Designing a minibinder against a CinA-like protein

The target is a CinA-like protein from Actinomycetes.

Target sequence: MSTERIEGDAAQPEERVDSDADLEDLCAEIADLADRAGLRIATAESLTAGNIAANLGRAPSSGRWFRGGVVAYAEEVKHGLLRVPDGPVVSEASARAMAAGVADLTGANLAVAVTGEAGPDTDEDVPAGTVWFGLADHGEVTAERVVFDGDPPEVLAATIEHSLRLLRDHGRERAR

Starting binder sequence: MSRERITLEELRRLLSRFPDRVVDALEEGIGAVLFVPLDGKLVAFRRPDPDDDRFVFEIVFELDDR

In silico complex, binder last:
């Protein structure tokens, strides 16, 4: 660990403490956008273990717009419940299927899905920190690959934040 | 943390808005956790033991809704 990094950024502890407040602000904006644009939001999670759903559930009035979330640790859940095709589960195809699948299951018109390898070991041929994000938005399905730096807790935190930002950004477009 | 065990009949009633395959997956014990807002709470449903014919209903937290 570099001493310059520690000394050069005296805001490290406060910035990390403020990260929960930042997620609360993101979720509050998502709630407002859901009211304005009639969003019904769902999540499909693997590596994040339900933490995206928990953040959304804490938002005000979440019962009005949050349709729920599925945690799909086991491949059988991905294949059987979310209709993920055979093949690698950390992949574009899996993220697309997870997002579309959870939207279909819950009646959501906006859904985010995450599947990835937080590391340090990986079961698939992808770098540690690789996360595929799926987004189903009123029937249009997209996917995005990100390779995050850091240890597994940092990868998980970044994944949660990015998922919420995707929902916020798509909600903003729908509310225009 | 509040946890209750519920029967399959209660699970189907509480999850009636979902397709049958959601309840079937929980019944088969395939390792899914379903989080939903229900009656002013965020709740989780799962089957903790494939040899137990009951399900866990867990209140994750109370919602601040009116």
């Amino acid at each position: 660990m570099s001493t310059e990094r520690i000394e050069g950024d005296a805001a490290q502890p406060e910035e990390r403490v403020d990260s929960d407040a930042d997620l609360e602000d993101l979720c509050a904006e998502i709630a407002d956008l859901a009211d304005r644009a009639g969003l019904r939001i769902a999540t499909a999670e693997s590596l994040t273990a339900g933490n995206i759903a928990a953040n959304l559930g804490r938002a005000p009035s979440s019962g009005r717009w949050f349709r729920g979330g599925v945690v799909a640790y086991a491949e059988e859940v991905k294949h059987g419940l979310l209709r993920v095709p055979d093949g690698p589960v950390v992949s574009e195809a899996s993220a697309r299927a997870m997002a579309a699948g959870v939207a279909d299951l819950t009646g959501a018109n906006l859904a985010v899905a995450v599947t990835g390898e937080a590391g340090p070991d990986t079961d698939e041929d992808v770098p540690a920190g690789t996360v595929w994000f799926g987004l189903a938005d009123h029937g249009e399905v997209t996917a995005e690959r990100v390779v995050f730096d850091g240890d597994p807790p940092e990868v998980l935190a970044a994944t949660i934040e990015h998922s919420l930002r995707l929902l916020r950004d798509h909600g903003r477009e729908r509310a225009r | 943390m509040s946890r209750e065990r519920i029967t399959l009949e209660e699970l189907r009633r509480l999850l009636s808005r979902f397709p049958d395959r959601v309840v079937d997956a929980l019944e088969e014990g395939i390792g899914a956790v379903l989080f939903v807002p229900l009656d002013g709470k965020l709740v989780a449903f799962r089957r903790p033991d494939p040899d137990d014919d009951r399900f866990v209903f867990e209140i994750v937290f109370e919602l601040d809704d009116r």

All structures and binding outcomes here are computational predictions, and none has been measured.

Problem: Round 1 changes the binder's R to P at position 21, in helix 2, and F to Y at position 35, in strand 2. How does this compare with the start?

Solution: It ranks lower, so the start remains the working design. Neither can be placed reliably on the target, so contacts cannot explain the difference.

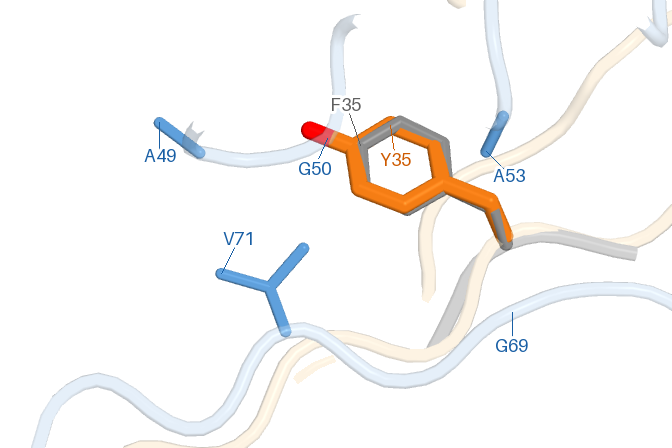
F to Y at position 35 near target G50, A53 and V71, with the old side chain gray, the new one orange and the target blue. Here and below, any dashes link polar atoms that lie close in one sampled model; the text counts only contacts that most of the models share.

Problem: Round 2 substitutes D to P at position 64, in a loop. What happens?

Solution: The variant ranks far higher and becomes the working design. A credible binding arrangement appears, with P64 against target R58. Proline restricts the backbone and may steady this loop.

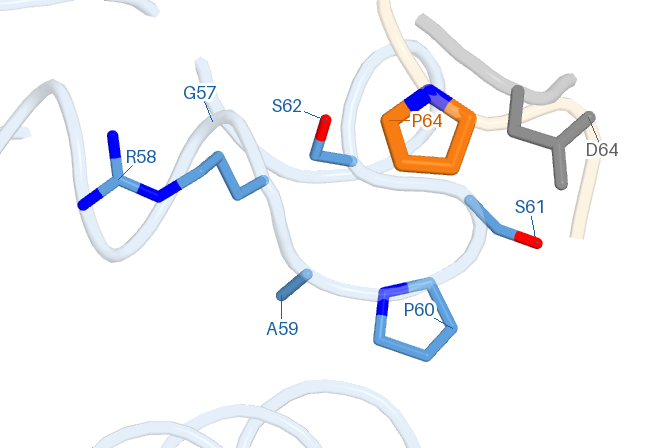
D to P at position 64, beside target G57 through S62.

Problem: Round 3 pairs V to R at position 22, in helix 2, with L to S at position 34, in strand 2. Where does it rank?

Solution: Far lower, and it is dropped. V22 rests on target L105 and L34 grazes target G69 and V70, whereas the variant has no dependable placement. Polar replacements probably suit these nonpolar surfaces poorly.

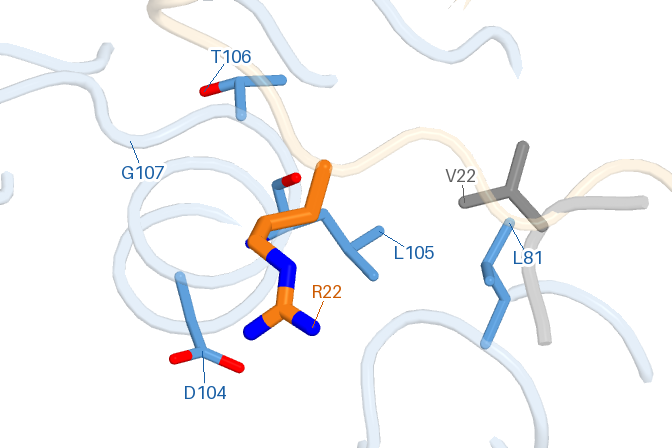
V to R at position 22, overlaid on the working design's pose near target L81, D104 and L105.

Problem: What follows from F to E at position 61, in strand 4, in round 4?

Solution: The design ranks far lower, so F61 stays. Its ring covers target A54, G57 and R58, and with glutamate the complex becomes uncertain. Glutamate may fail to make up for that lost packing.

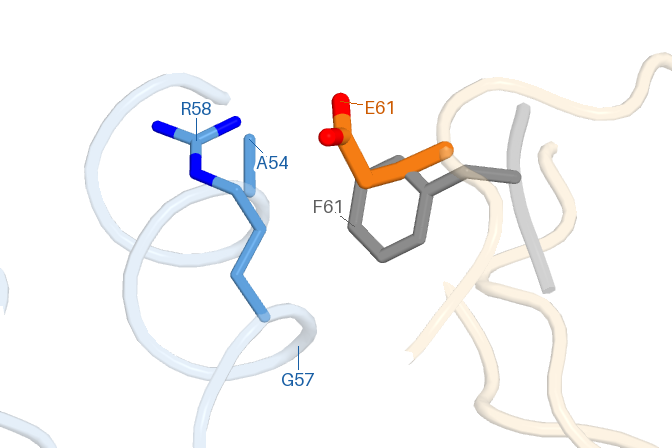
F to E at position 61, with target A54, G57 and R58.

Problem: Round 5 combines A to V at position 25 (helix 2), F to R at position 35 and L to F at position 42 (strand 3). How does it fare?

Solution: It ranks far lower and is discarded, lacking a reliable fit. In the working design, A25 meets target L81, L42 meets target F66, and F35 lies on target G50, A53 and V71. Arginine's charge or crowding by the larger side chains could be responsible.

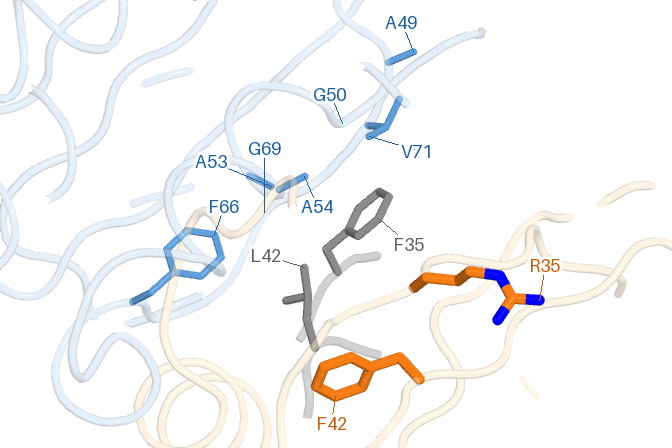
F to R at position 35 and L to F at position 42, overlaid on the working design's pose near target A53, F66 and V71.

Problem: Round 6 tries F to Y at position 35 and, in the terminal loop, L to I at position 63 and R to A at position 66. What results?

Solution: The trio ranks higher and is carried forward. Y35 preserves phenylalanine's packing and its backbone hydrogen bond to target G69. Residue 63 shifts from target G57 to target S61 and S62, and A66 makes a backbone hydrogen bond to that S61, which arginine only brushed. Binder P64 also gains a backbone bond to target S61, and binder P37 reaches target G63. A better seated tail may contribute, but no substitution is isolated.

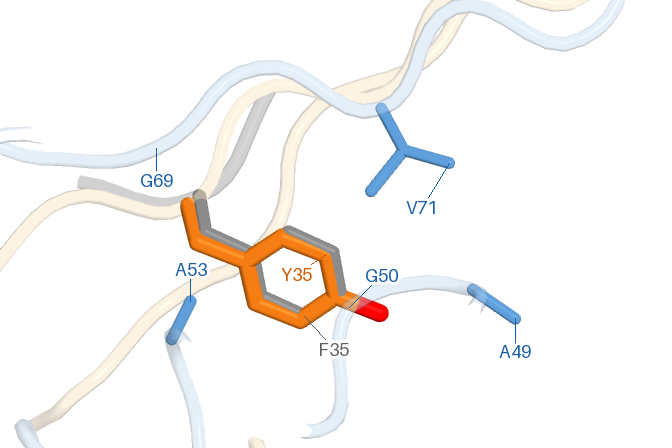
F to Y at position 35, among target G50, A53, G69 and V71.

Problem: Round 7 makes R to E at position 21, I to W at position 63 and A to M at position 66. Which way does the ranking move?

Solution: Far lower, leaving the working design unchanged. R21 forms a salt bridge with target D104 and touches target L105, despite the like charge of target R83 nearby. The variant has no trustworthy placement. Glutamate may repel D104, and bulkier tail residues may fit poorly at target S61 and S62.

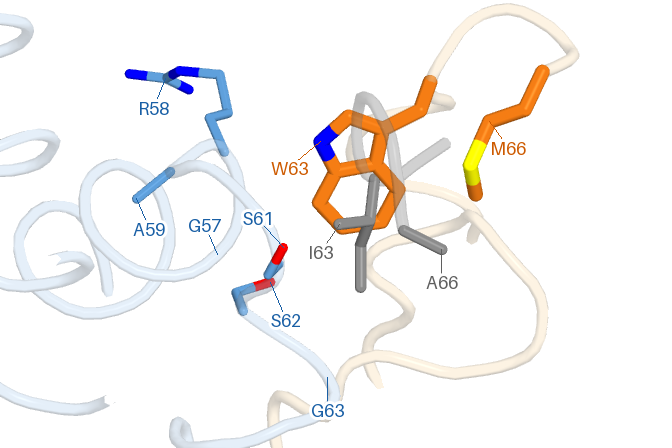
I to W at position 63 and A to M at position 66, near target R58, S61 and S62.

Problem: Round 8 brings G to L at position 31, in the loop before strand 2, Y to T at position 35 and A to E at position 66. What is the effect?

Solution: This set ranks far lower and is not kept. Beforehand, G31 skims target V71, Y73 and V77, and A66 bonds to target S61; afterwards, no convincing complex emerges. One possible cause is that threonine is too small to cover target G50, A53 and V71 as Y35 does.

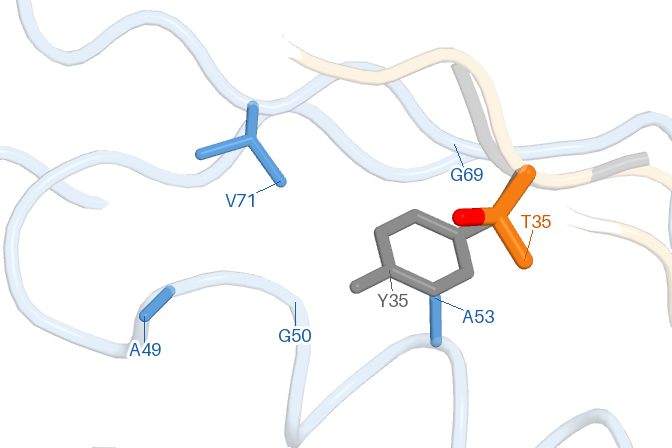
Y to T at position 35, facing target G50, A53 and V71.

Problem: Round 9 joins R to T at position 21 with A to R at position 32 and V to L at position 33, the latter pair in strand 2. How does it place?

Solution: It ranks far lower and is set aside, its position on the target unresolved. In the working design, A32 touches target V77, while V33 contacts target V71 and hydrogen bonds with its backbone. Arginine may disturb this nonpolar stretch, and threonine cannot replace R21's salt bridge to target D104.

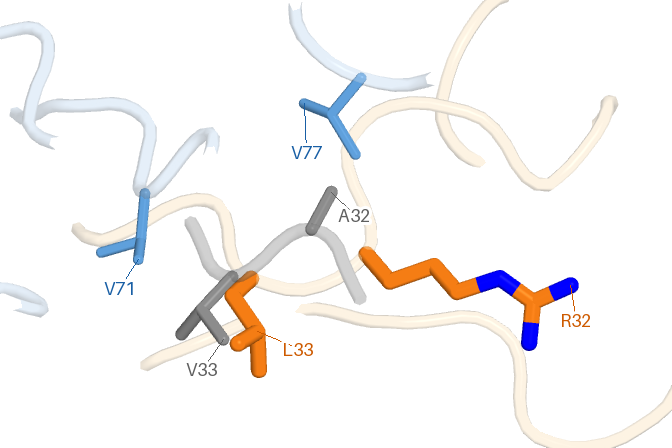
A to R at position 32 and V to L at position 33, with target V71 and V77.

Problem: Round 10 makes A to L at position 32 and D to E at position 65, in the tail. What happens?

Solution: The pair ranks far higher, giving a new working design. L32 reaches target L81 as well as V77, and binder G31 gains a backbone hydrogen bond with target Y73. Residue 65 still only grazes target P60 and S61, so fuller hydrophobic packing is the likelier explanation, though leucine is not tested alone.

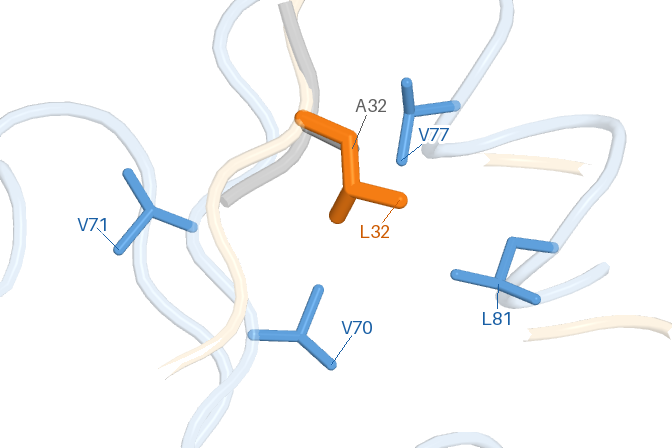
A to L at position 32, beside target V70, V71, V77 and L81.

Problem: Round 11 tests I to V at position 30, in a loop, L to P at position 34 and F to W at position 61. How does it compare?

Solution: It ranks far lower, and none is retained. The contacts of I30 with target E76 and V77, and of F61 with target A54, G57 and R58, give way to an uncertain complex. Although L34 hardly meets the target, proline there lacks a backbone NH and could disrupt strand 2.

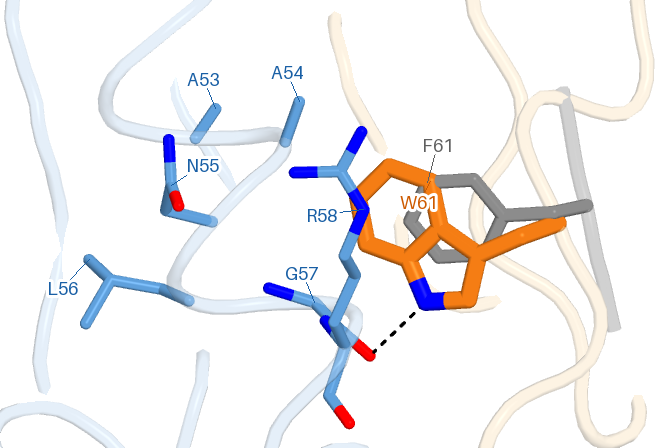
F to W at position 61, near target A54, G57 and R58.

Problem: Round 12 makes G to S at position 31 and Y to F at position 35. Where does it land?

Solution: Far lower, so the working design stands. S31 loses the backbone bond to target Y73, only brushing target V71, A74 and V77, and binder A25 loses contact with target L81. F35 keeps tyrosine's contacts, which suggests, without proving, that the loop depends on glycine's flexibility.

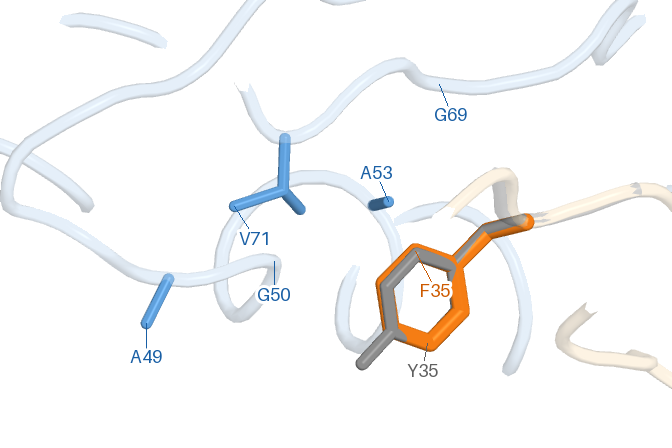
Y to F at position 35, with target G50, A53, G69 and V71.

Problem: What comes of G to F at position 31 with L to F at position 34, in round 13?

Solution: The variant ranks far lower and is dropped. Yet F31 keeps the bond to target Y73 and adds packing against target A74, while F34 settles onto target G69, V70 and T106. These contacts do not explain the fall.

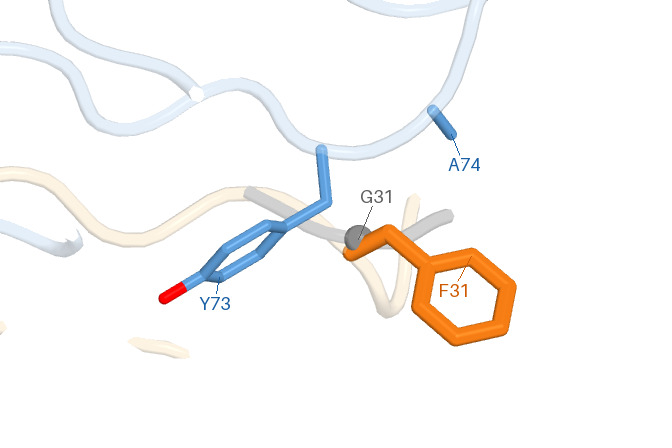
G to F at position 31, next to target Y73 and A74.

Problem: Round 14 combines L to I at position 32 with F to D at position 61. How does it rank?

Solution: About level, and the working design is retained. I32 keeps target V77 but trades target L81 for V70. D61 gives up target A54 and G57 but forms a salt bridge with target R58, while binder L42 and P64 pick up target G57 and A59, respectively. These gains may offset the missing ring.

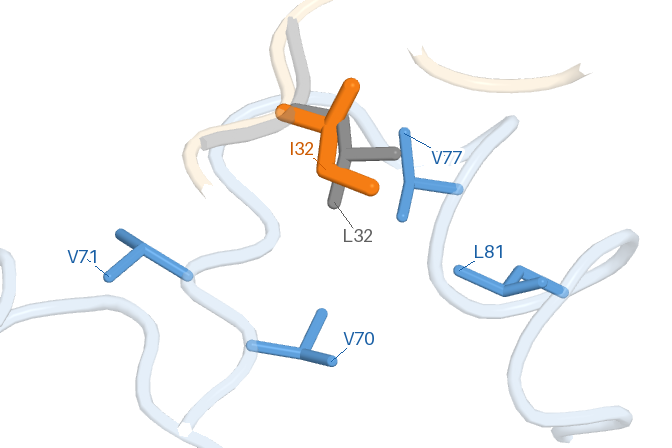
L to I at position 32, among target V70, V77 and L81.

Problem: Round 15 makes V to I at position 22 and G to Y at position 29, in a loop. What is the outcome?

Solution: It ranks higher, and both substitutions enter the working design. I22 leans on target L105 as valine did. Y29 lies against target E76 and V77, where glycine had no lasting contact, so the added surface plausibly helps.

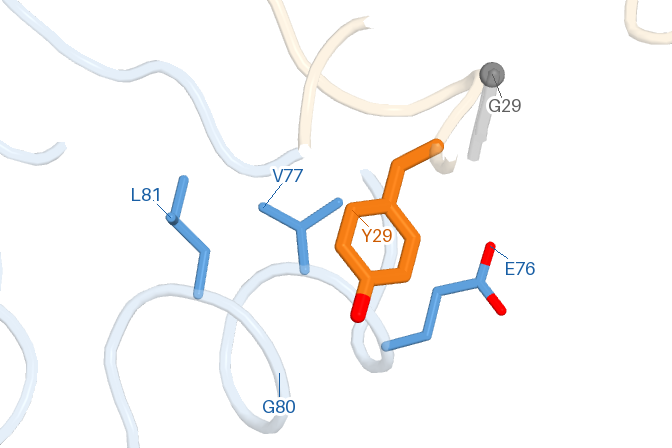
G to Y at position 29, by target E76, V77, G80 and L81.

Problem: Round 16 tries A to L at position 25 and Y to Q at position 29. How does it fare?

Solution: The result ranks far lower and is discarded. L25 still meets target L81, but Q29 merely skims target V77. Binder L32 gains target V70, yet R21 loses its salt bridge to target D104 and I63 leaves target S62. Losing the ring, or adding bulk at position 25, may shift the binder.

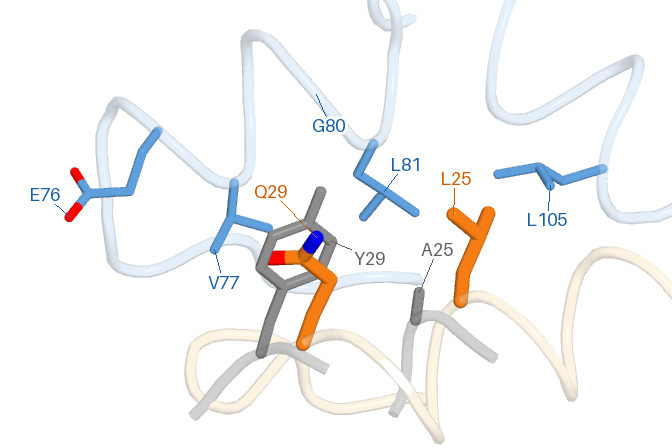
A to L at position 25 and Y to Q at position 29, near target E76, V77 and L81.

The best design overall comes from round 15. It ranks far higher than the start and has a confidently predicted interface, carrying the new residues I22, Y29, L32, Y35, I63, P64, E65 and A66.

Final sequence: MSRERITLEELRRLLSRFPDRIVDALEEYIGLVLYVPLDGKLVAFRRPDPDDDRFVFEIVFEIPEA

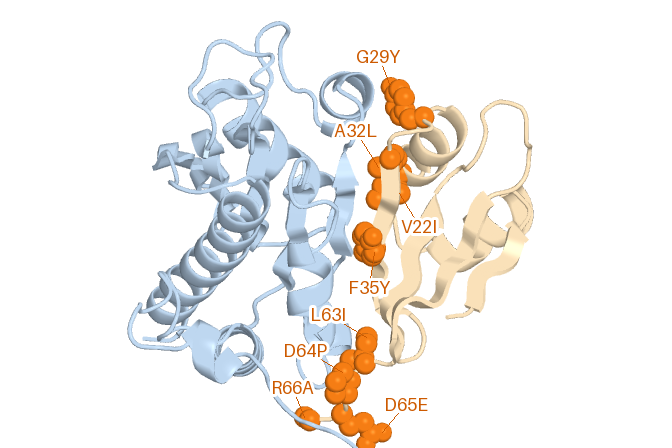
The whole final complex, with the target pale blue, the binder pale orange and side chains that differ from the start as orange spheres.

Against this target, the predictions favor backbone pairing along a strand: binder G31 with target Y73 and A74, V33 with target V71, and Y35 with target G69. Around it they favor largely nonpolar packing, with an aromatic ring at position 35 over target G50, A53 and V71, leucine at 32 against target V77 and L81, and tyrosine at 29 on target E76 and V77.

On helix 2, the preferred residues are a small alanine at 25, an aliphatic side chain at 22 for target L105, and arginine at 21 for target D104. Binder P37 and L42 cover target F66. Proline at 64, the only gain traced to a single substitution, joins I63 and A66 along target R58, S61 and S62. Binder position 61 suits phenylalanine, though aspartate is tolerated alongside I32.

The predictions disfavor glutamate at 61. On evidence from combined substitutions only, they also disfavor replacing G31 or R21, enlarging A25, putting proline in strand 2, and placing arginine at 22, 32 or 35.